Researcher: The target is the bacterial mRNA interferase YafQ: MTSKKTAKDKRAVLPRSSDYTKEFLADWQRLSRSGRYDMGKLKQVMMLIIANDEPLGAEWVDHALSGNQWKNCRELHVGGNFLLIYRIEPLSKFEMVVFVRTGTHSELFK

The starting binder is a nanobody, numbered sequentially along its chain: QVQLQESGGGLVQAGGSLRLSCAASGSISSDSVMGWYRQAPGKQREFVAISSVSSRKYAGSVKGRFTISRDNAKNTVYLQMNSLEPEDTAVYYCNVLEFPHVYWGQGTQVTVSA

In silico complex, binder last:
């Protein structure tokens, strides 16, 4: 008998559907206008989350947030003080990622 | 509105190669992220590869055999598939994240015979 795998390891996981909060759209527009933030890298990690192939690499510092206002939310570092907050919502056969906020730590955690 | 069209699929014997293309017919930014996915008969769609400005990422099952590349002047992403196996038989789809939307192509069939 070879090593056992979890059910997830034996089958392909589905890519996630995506959605966005109104706040995320406003954050995106603000950061894009500033020109100071690597929006390409933000897009990269958003597509990695949508692809749902494997856990994000350690370089993203992806972790769960605590507190009732961040229920079911995770945070990662796009770079430096540039953050992405998202949540995963289960659906019947797949998951949906909702992109909740993006910006600096001070903007998001006053 | 972005429309994506995959091409280059077909029937090939195991061990063979194919090159898929996915052309975008709308305006997309040069820093958009494009990817490839596949869905085998009776299975769920799964990730194959992603191309971003700074990196490429592959599913473990295709590493070393498949290569994603991109021609920004043509708004086209490619998937070079080498050493094909029957398990690679699937409809292959491309997508693009052009915020705030993710757009998907209609797919191209790849069939790998033993």
């Amino acid at each position: 008998m070879t090593s056992k795998k979890t059910a997830k390891d034996k089958r392909a996981v589905l890519p996630r559907s995506s959605d966005y909060t109104k706040e995320f759209l406003a954050d995106w527009q603000r950061l894009s206008r500033s020109g100071r933030y690597d929006m390409g890298k933000l897009k990269q990690v958003m597509m990695l989350i949508i692809a749902n192939d494997e856990p994000l690499g350690a370089e993203w510092v992806d972790h769960a947030l605590s507190g009732n206002q961040w229920k079911n939310c995770r945070e990662l570092h796009v770079g430096g003080n540039f953050l992405l907050i998202y949540r995963i919502e289960p659906l019947s056969k797949f998951e949906m990622v909702v992109f909740v906020r993006t910006g600096t730590h001070s903007e998001l955690f006053k | 509105q972005v429309q994506l069209q995959e091409s280059g699929g077909g029937l090939v014997q195991a061990g063979g190669s194919l090159r898929l293309s996915c052309a975008a017919s709308g305006s997309i930014s040069s820093d958009s992220v494009m990817g490839w996915y596949r869905q085998a008969p009776g299975k769920q769609r799964e990730f194959v590869a992603i191309s971003s400005v700074s990196s490429r990422k592959y599913a473990g099952s295709v590493k070393g055999r498949f290569t994603i590349s991109r021609d920004n002047a043509k708004n086209t992403v490619y998937l070079q598939m080498n050493s094909l196996e029957p398990e690679d038989t699937a409809v292959y789809y491309c997508n693009v994240l052009e915020f705030p939307h993710v757009y998907w192509g209609q797919g191209t069939q790849v069939t790998v015979s033993a």

Where does it sit?

Modeller: Mainly along the target helix running from G40 to A51, with CDR3 reaching the target's Y20, F24, L25 and W28. All structures and binding effects here are computed, not measured. Each trial edits the baseline, the best design so far.

Researcher: The first trial changes S to A at position 52, S to G at position 55 and V to L at position 102. In CDR2, S52 rests against target Q44 and S55 hydrogen-bonds to it; in CDR3, V102 grazes target S18 and I50.

Modeller: These edits are predicted to boost binding and are carried forward. A52 still meets Q44, G55 loses the hydrogen bond, and L102 lies against target M47 and I50. Leucine's longer reach may help, though no edit is isolated.

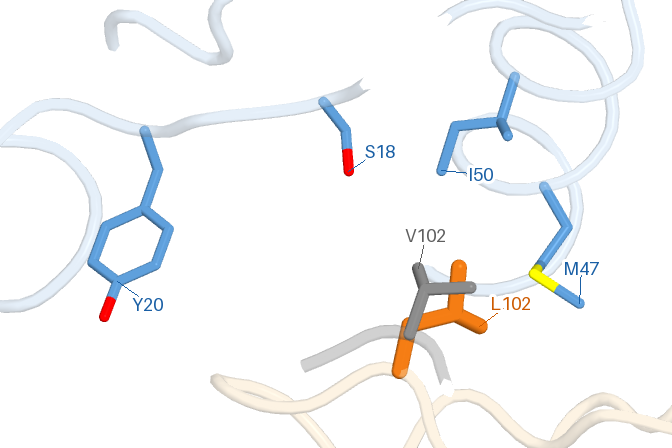
V to L at position 102 near target S18, M47 and I50, with the old side chain gray, the new one orange and target residues blue. Each close-up shows one of several predicted models, with close polar atoms joined by dashes; the text follows the consensus of the predictions, so the two can differ.

Researcher: What about Y to D at position 58 with N to S at position 95? Y58 only skims target D53, and N95 target M47.

Modeller: The modelled interaction gets much weaker. Both contacts stay marginal, while binder Y37 loses target A51 and binder L97 loses target M46. New polar contacts elsewhere apparently don't compensate, and aspartate near D53 may add repulsion.

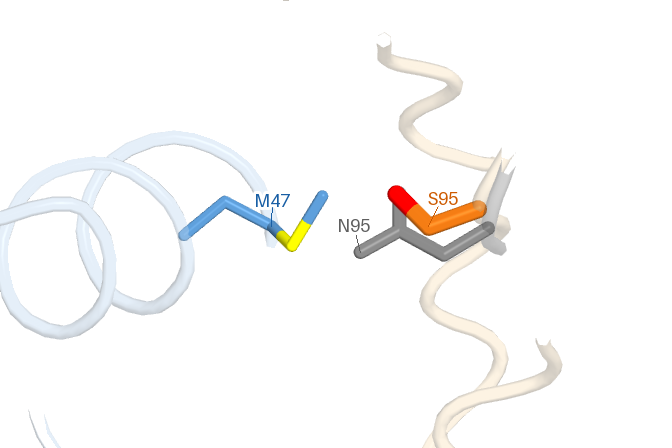
N to S at position 95, beside target M47.

Researcher: And V to A at position 33? This CDR1 valine touches target K43, Q44 and M47.

Modeller: It comes out ahead in the prediction and joins the baseline. A33 keeps K43 and M47, binder V53 now meets target G40, and binder S54 gains a backbone hydrogen bond to Q44. Although L102 loses M47, the smaller residue probably lets CDR2 settle closer.

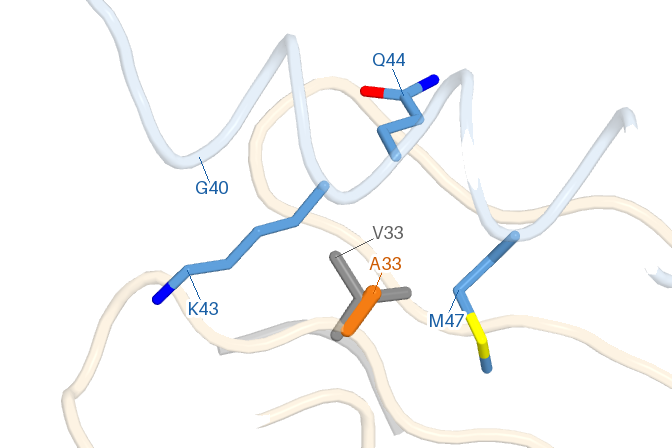
V to A at position 33, with target K43, Q44 and M47.

Researcher: Take V to P at position 53, S to P at position 54 and L to S at position 97. V53 touches target G40, S54 hydrogen-bonds to target Q44, and L97 covers target K43, M46 and M47.

Modeller: Binding is predicted to diminish sharply, and no reliable placement emerges. Prolines constrain the loop and cannot donate hydrogen bonds, while serine gives up leucine's nonpolar surface. Either could be responsible.

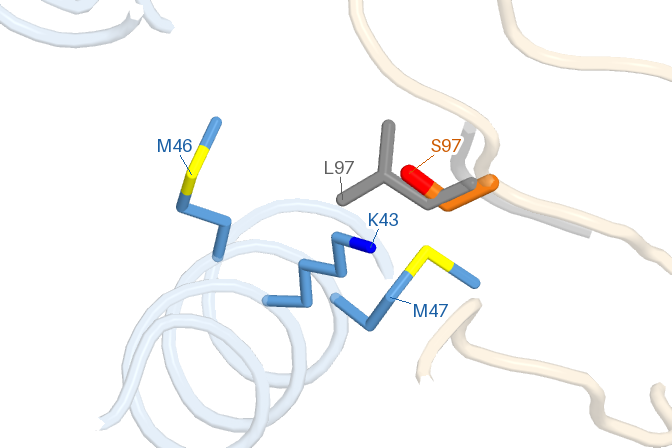
L to S at position 97, with target K43, M46 and M47.

Researcher: How does A to S at position 52 fare alone? The alanine sits against target Q44.

Modeller: It falls far behind in the prediction. Serine hydrogen-bonds to target G40's backbone, but the binder shifts, losing hydrogen bonds from its S29 and D31. The starting design had serine here, so the cost may depend on the edits made since.

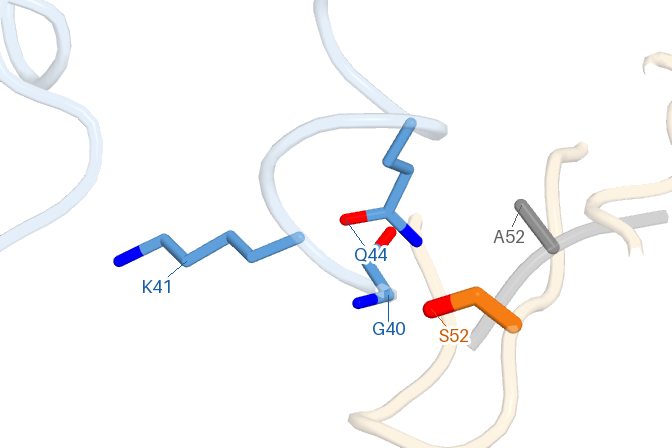
A to S at position 52, near target G40 and Q44.

Researcher: Consider L to R at position 97 and F to K at position 99. L97 lies along the target helix; binder F99 contacts target Y20, F24, L25, W28 and M46.

Modeller: That pair is computed to be strongly unfavorable, leaving no trustworthy pose. Burying positive charges against this largely nonpolar surface is probably costly.

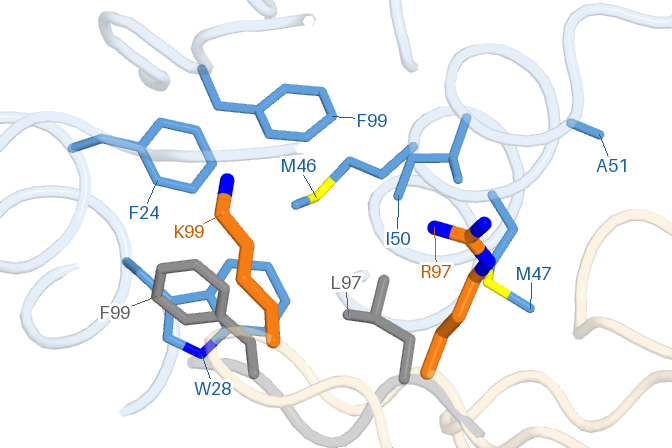
L to R at position 97 and F to K at position 99, laid onto the earlier pose near target F24, W28 and M46.

Researcher: Suppose we combine A to S at position 52, S to T at position 54 and K to L at position 57. A52 and S54 engage target Q44; K57 touches target L48 and forms salt bridges with target D53 and E54.

Modeller: This variant is predicted to bind far more weakly. The binder shifts, with S52 and L57 meeting Q44 and T54 reaching target D38, G40 and K41. The salt bridges vanish, but the serine alone was already costly, so the other edits may be harmless.

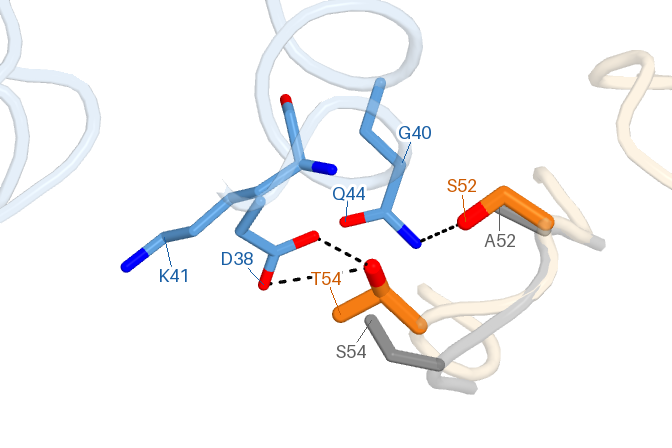
S to T at position 54 and A to S at position 52 near target D38, G40 and Q44, with the old binder laid onto the new pose.

Researcher: What of V to I at position 53, which rests on target G40?

Modeller: Predicted binding is essentially unchanged, so the baseline stays. Isoleucine touches the same glycine, and its extra carbon seems to find no new partner.

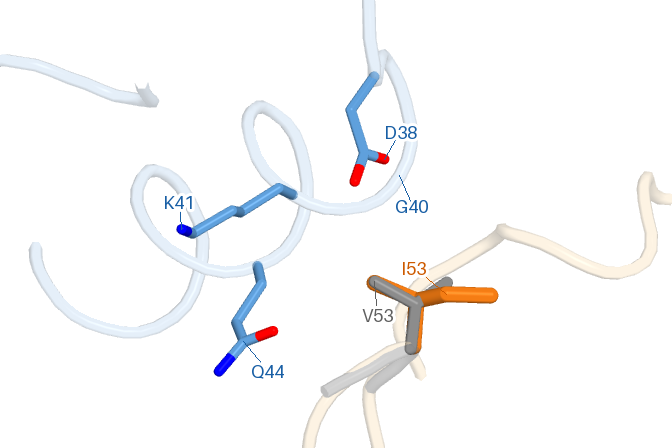
V to I at position 53, beside target G40.

Researcher: Now S to T at position 54 with K to Y at position 57. S54 hydrogen-bonds to target Q44, and K57 has its L48 contact and salt bridges.

Modeller: The modelled interaction gets stronger, and both edits are kept. T54 preserves the hydrogen bonds, while Y57 adds one to Q44 and lies against Q44 and L48. The salt bridges appear dispensable, perhaps because water competes for exposed charges.

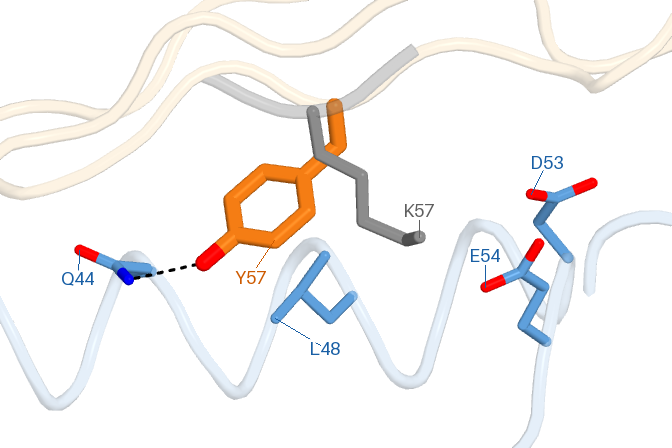
K to Y at position 57, with target Q44, L48, D53 and E54.

Researcher: How about Y to I at position 57, L to I at position 97 and E to D at position 98? Y57 engages target Q44 and L48, L97 spans target K43, M46 and M47, and E98 brushes K43.

Modeller: Together they are predicted to diminish binding greatly, and the pose becomes uncertain. Isoleucine branches nearer the backbone than leucine and might fit poorly at 97, but the edits can't be separated.

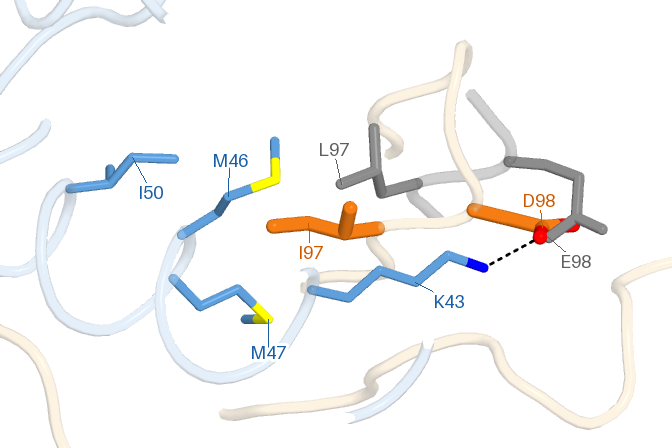
L to I at position 97 and E to D at position 98, near target K43, M46 and M47.

Researcher: Take Y to L at position 57, the tyrosine bonded to target Q44, and P to V at position 100, where proline touches target Y20.

Modeller: This design is predicted to bind more tightly and becomes the baseline. The pose shifts, and L57 only grazes Q44 and L48. V100 touches target Y20 and F99 and makes a backbone hydrogen bond to target S18. Unlike proline, valine has a backbone NH, which plausibly helps, though the gain belongs to the pair.

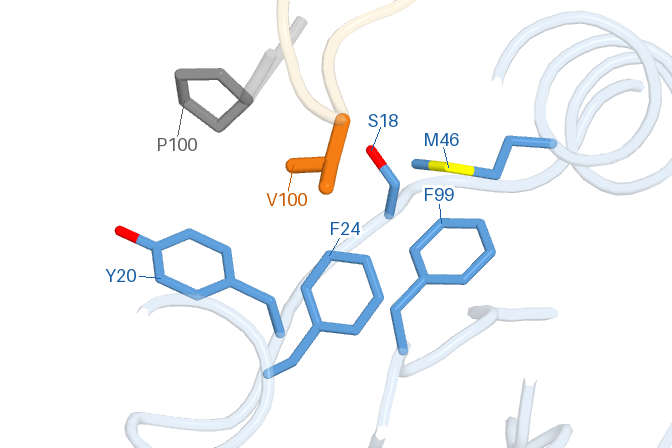
P to V at position 100 near target S18, Y20 and F99, with the old binder laid onto the new pose.

Researcher: What about I to H at position 50 and N to V at position 95? Binder I50 touches target Q44, M47 and L48; N95 now meets M47.

Modeller: The prediction comes out about level, so neither is kept. Both replacements retain those partners, suggesting some latitude in polarity here.

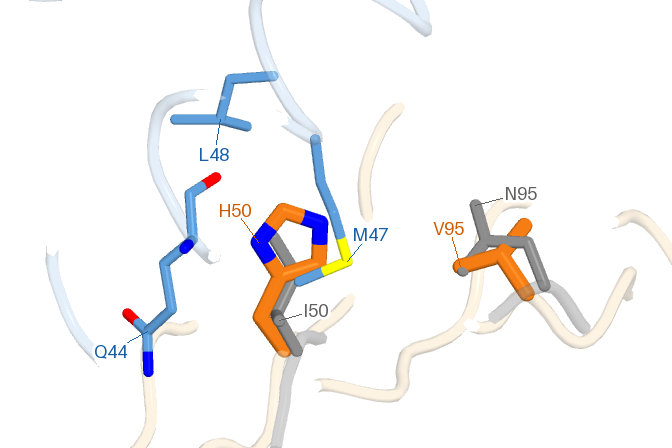
I to H at position 50 and N to V at position 95, with target Q44, M47 and L48.

Researcher: And G to N at position 35 with R to S at position 56? G35 skims target M47, and R56 target Q44.

Modeller: The modelled interaction gets far weaker. N35 presses against M47, S56 has no steady contact, and binder F47 loses its backbone hydrogen bond to target D53. A side chain at 35 may crowd the helix.

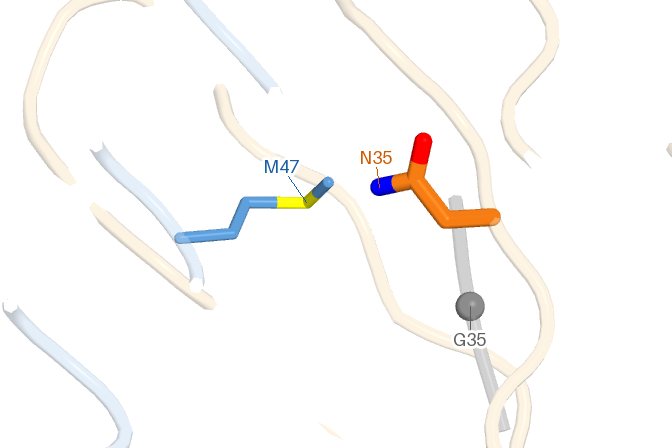
G to N at position 35, beside target M47.

Researcher: Consider A to N at position 33 and A to L at position 52. A33 touches target K43; A52 touches target G40 and Q44.

Modeller: They come out far behind in the prediction, without a dependable pose. Both add bulk where the binder probably needs to lie close to the helix.

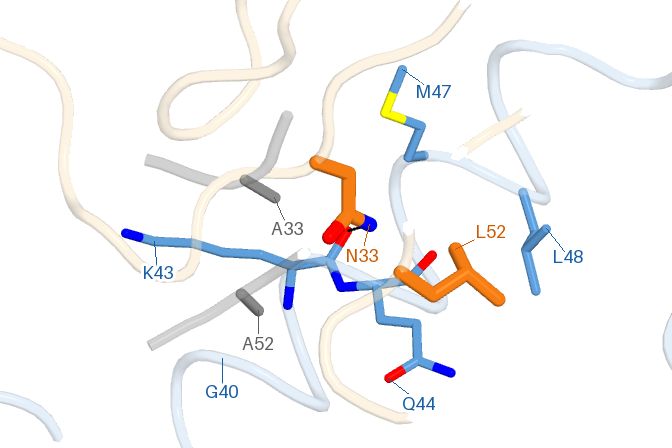
A to N at position 33 and A to L at position 52, near target G40, K43 and Q44.

Researcher: How do R to L at position 56 and V to T at position 100 fare? R56 brushes target Q44, while V100 engages target S18, Y20 and F99.

Modeller: Predicted binding hardly moves, and the baseline stands. L56 stays peripheral. T100, similar in shape to valine, keeps those partners and adds target F24 and M46, while binder L97 loses target M47.

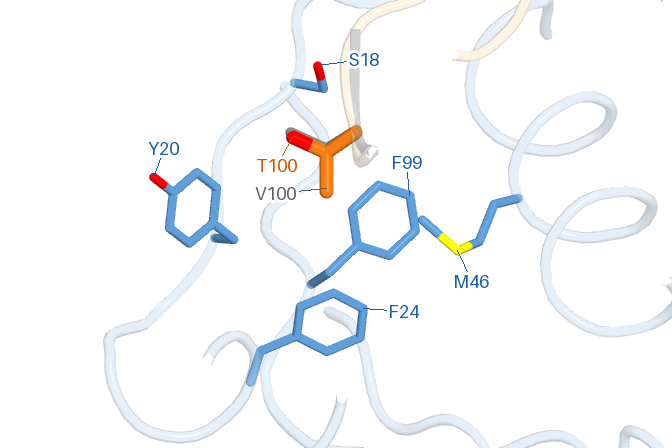
V to T at position 100, with target S18, Y20, F24 and F99.

Researcher: What about I to F at position 50 and L to W at position 97? Both old residues touch target M47, I50 alongside Q44 and L48, and L97 alongside K43 and M46.

Modeller: This is computed to be highly unfavorable, with no credible placement. Two large rings may overfill the space around M47.

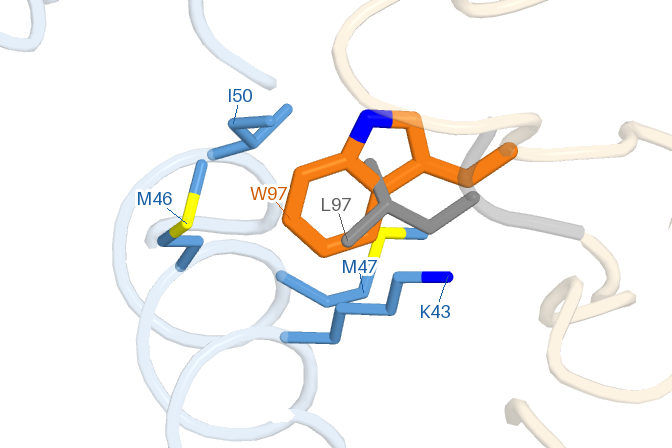
L to W at position 97, with target K43, M46 and M47.

Researcher: Which design is best overall?

Modeller: The one carrying A33, A52, T54, G55, L57, V100 and L102. It is predicted to bind far more tightly than the start, with a confidently modelled interface: QVQLQESGGGLVQAGGSLRLSCAASGSISSDSAMGWYRQAPGKQREFVAISAVTGRLYAGSVKGRFTISRDNAKNTVYLQMNSLEPEDTAVYYCNVLEFVHLYWGQGTQVTVSA

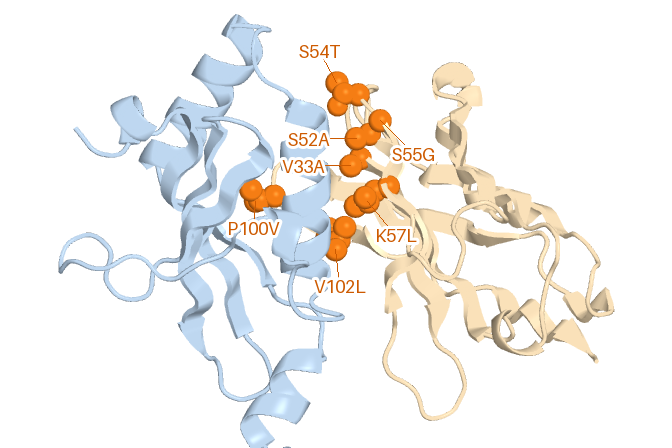
The final complex, target pale blue and binder pale orange, with side chains that differ from the start as orange spheres.

Researcher: So what does this target want?

Modeller: The predictions favor a close, largely nonpolar fit around target M47, supplied by binder Y37, I50, L97 and L102, with binder F99 against target Y20, F24, L25 and W28. They favor alanine at binder positions 33 and 52, and valine or threonine at 100, whose backbone bonds to target S18. At the edges, binder D31 pairs with target K43, T54 with target D38, and G55's backbone with target Q44; position 57 needs no charge.

They argue against serine at 52 in this setting and, less firmly, against bulk at 33, 35 or 52, prolines at 53 and 54, and charges at 97 and 99. Every variant replacing L97 loses a reliable pose, though always alongside other edits, so the predictions favor keeping that leucine.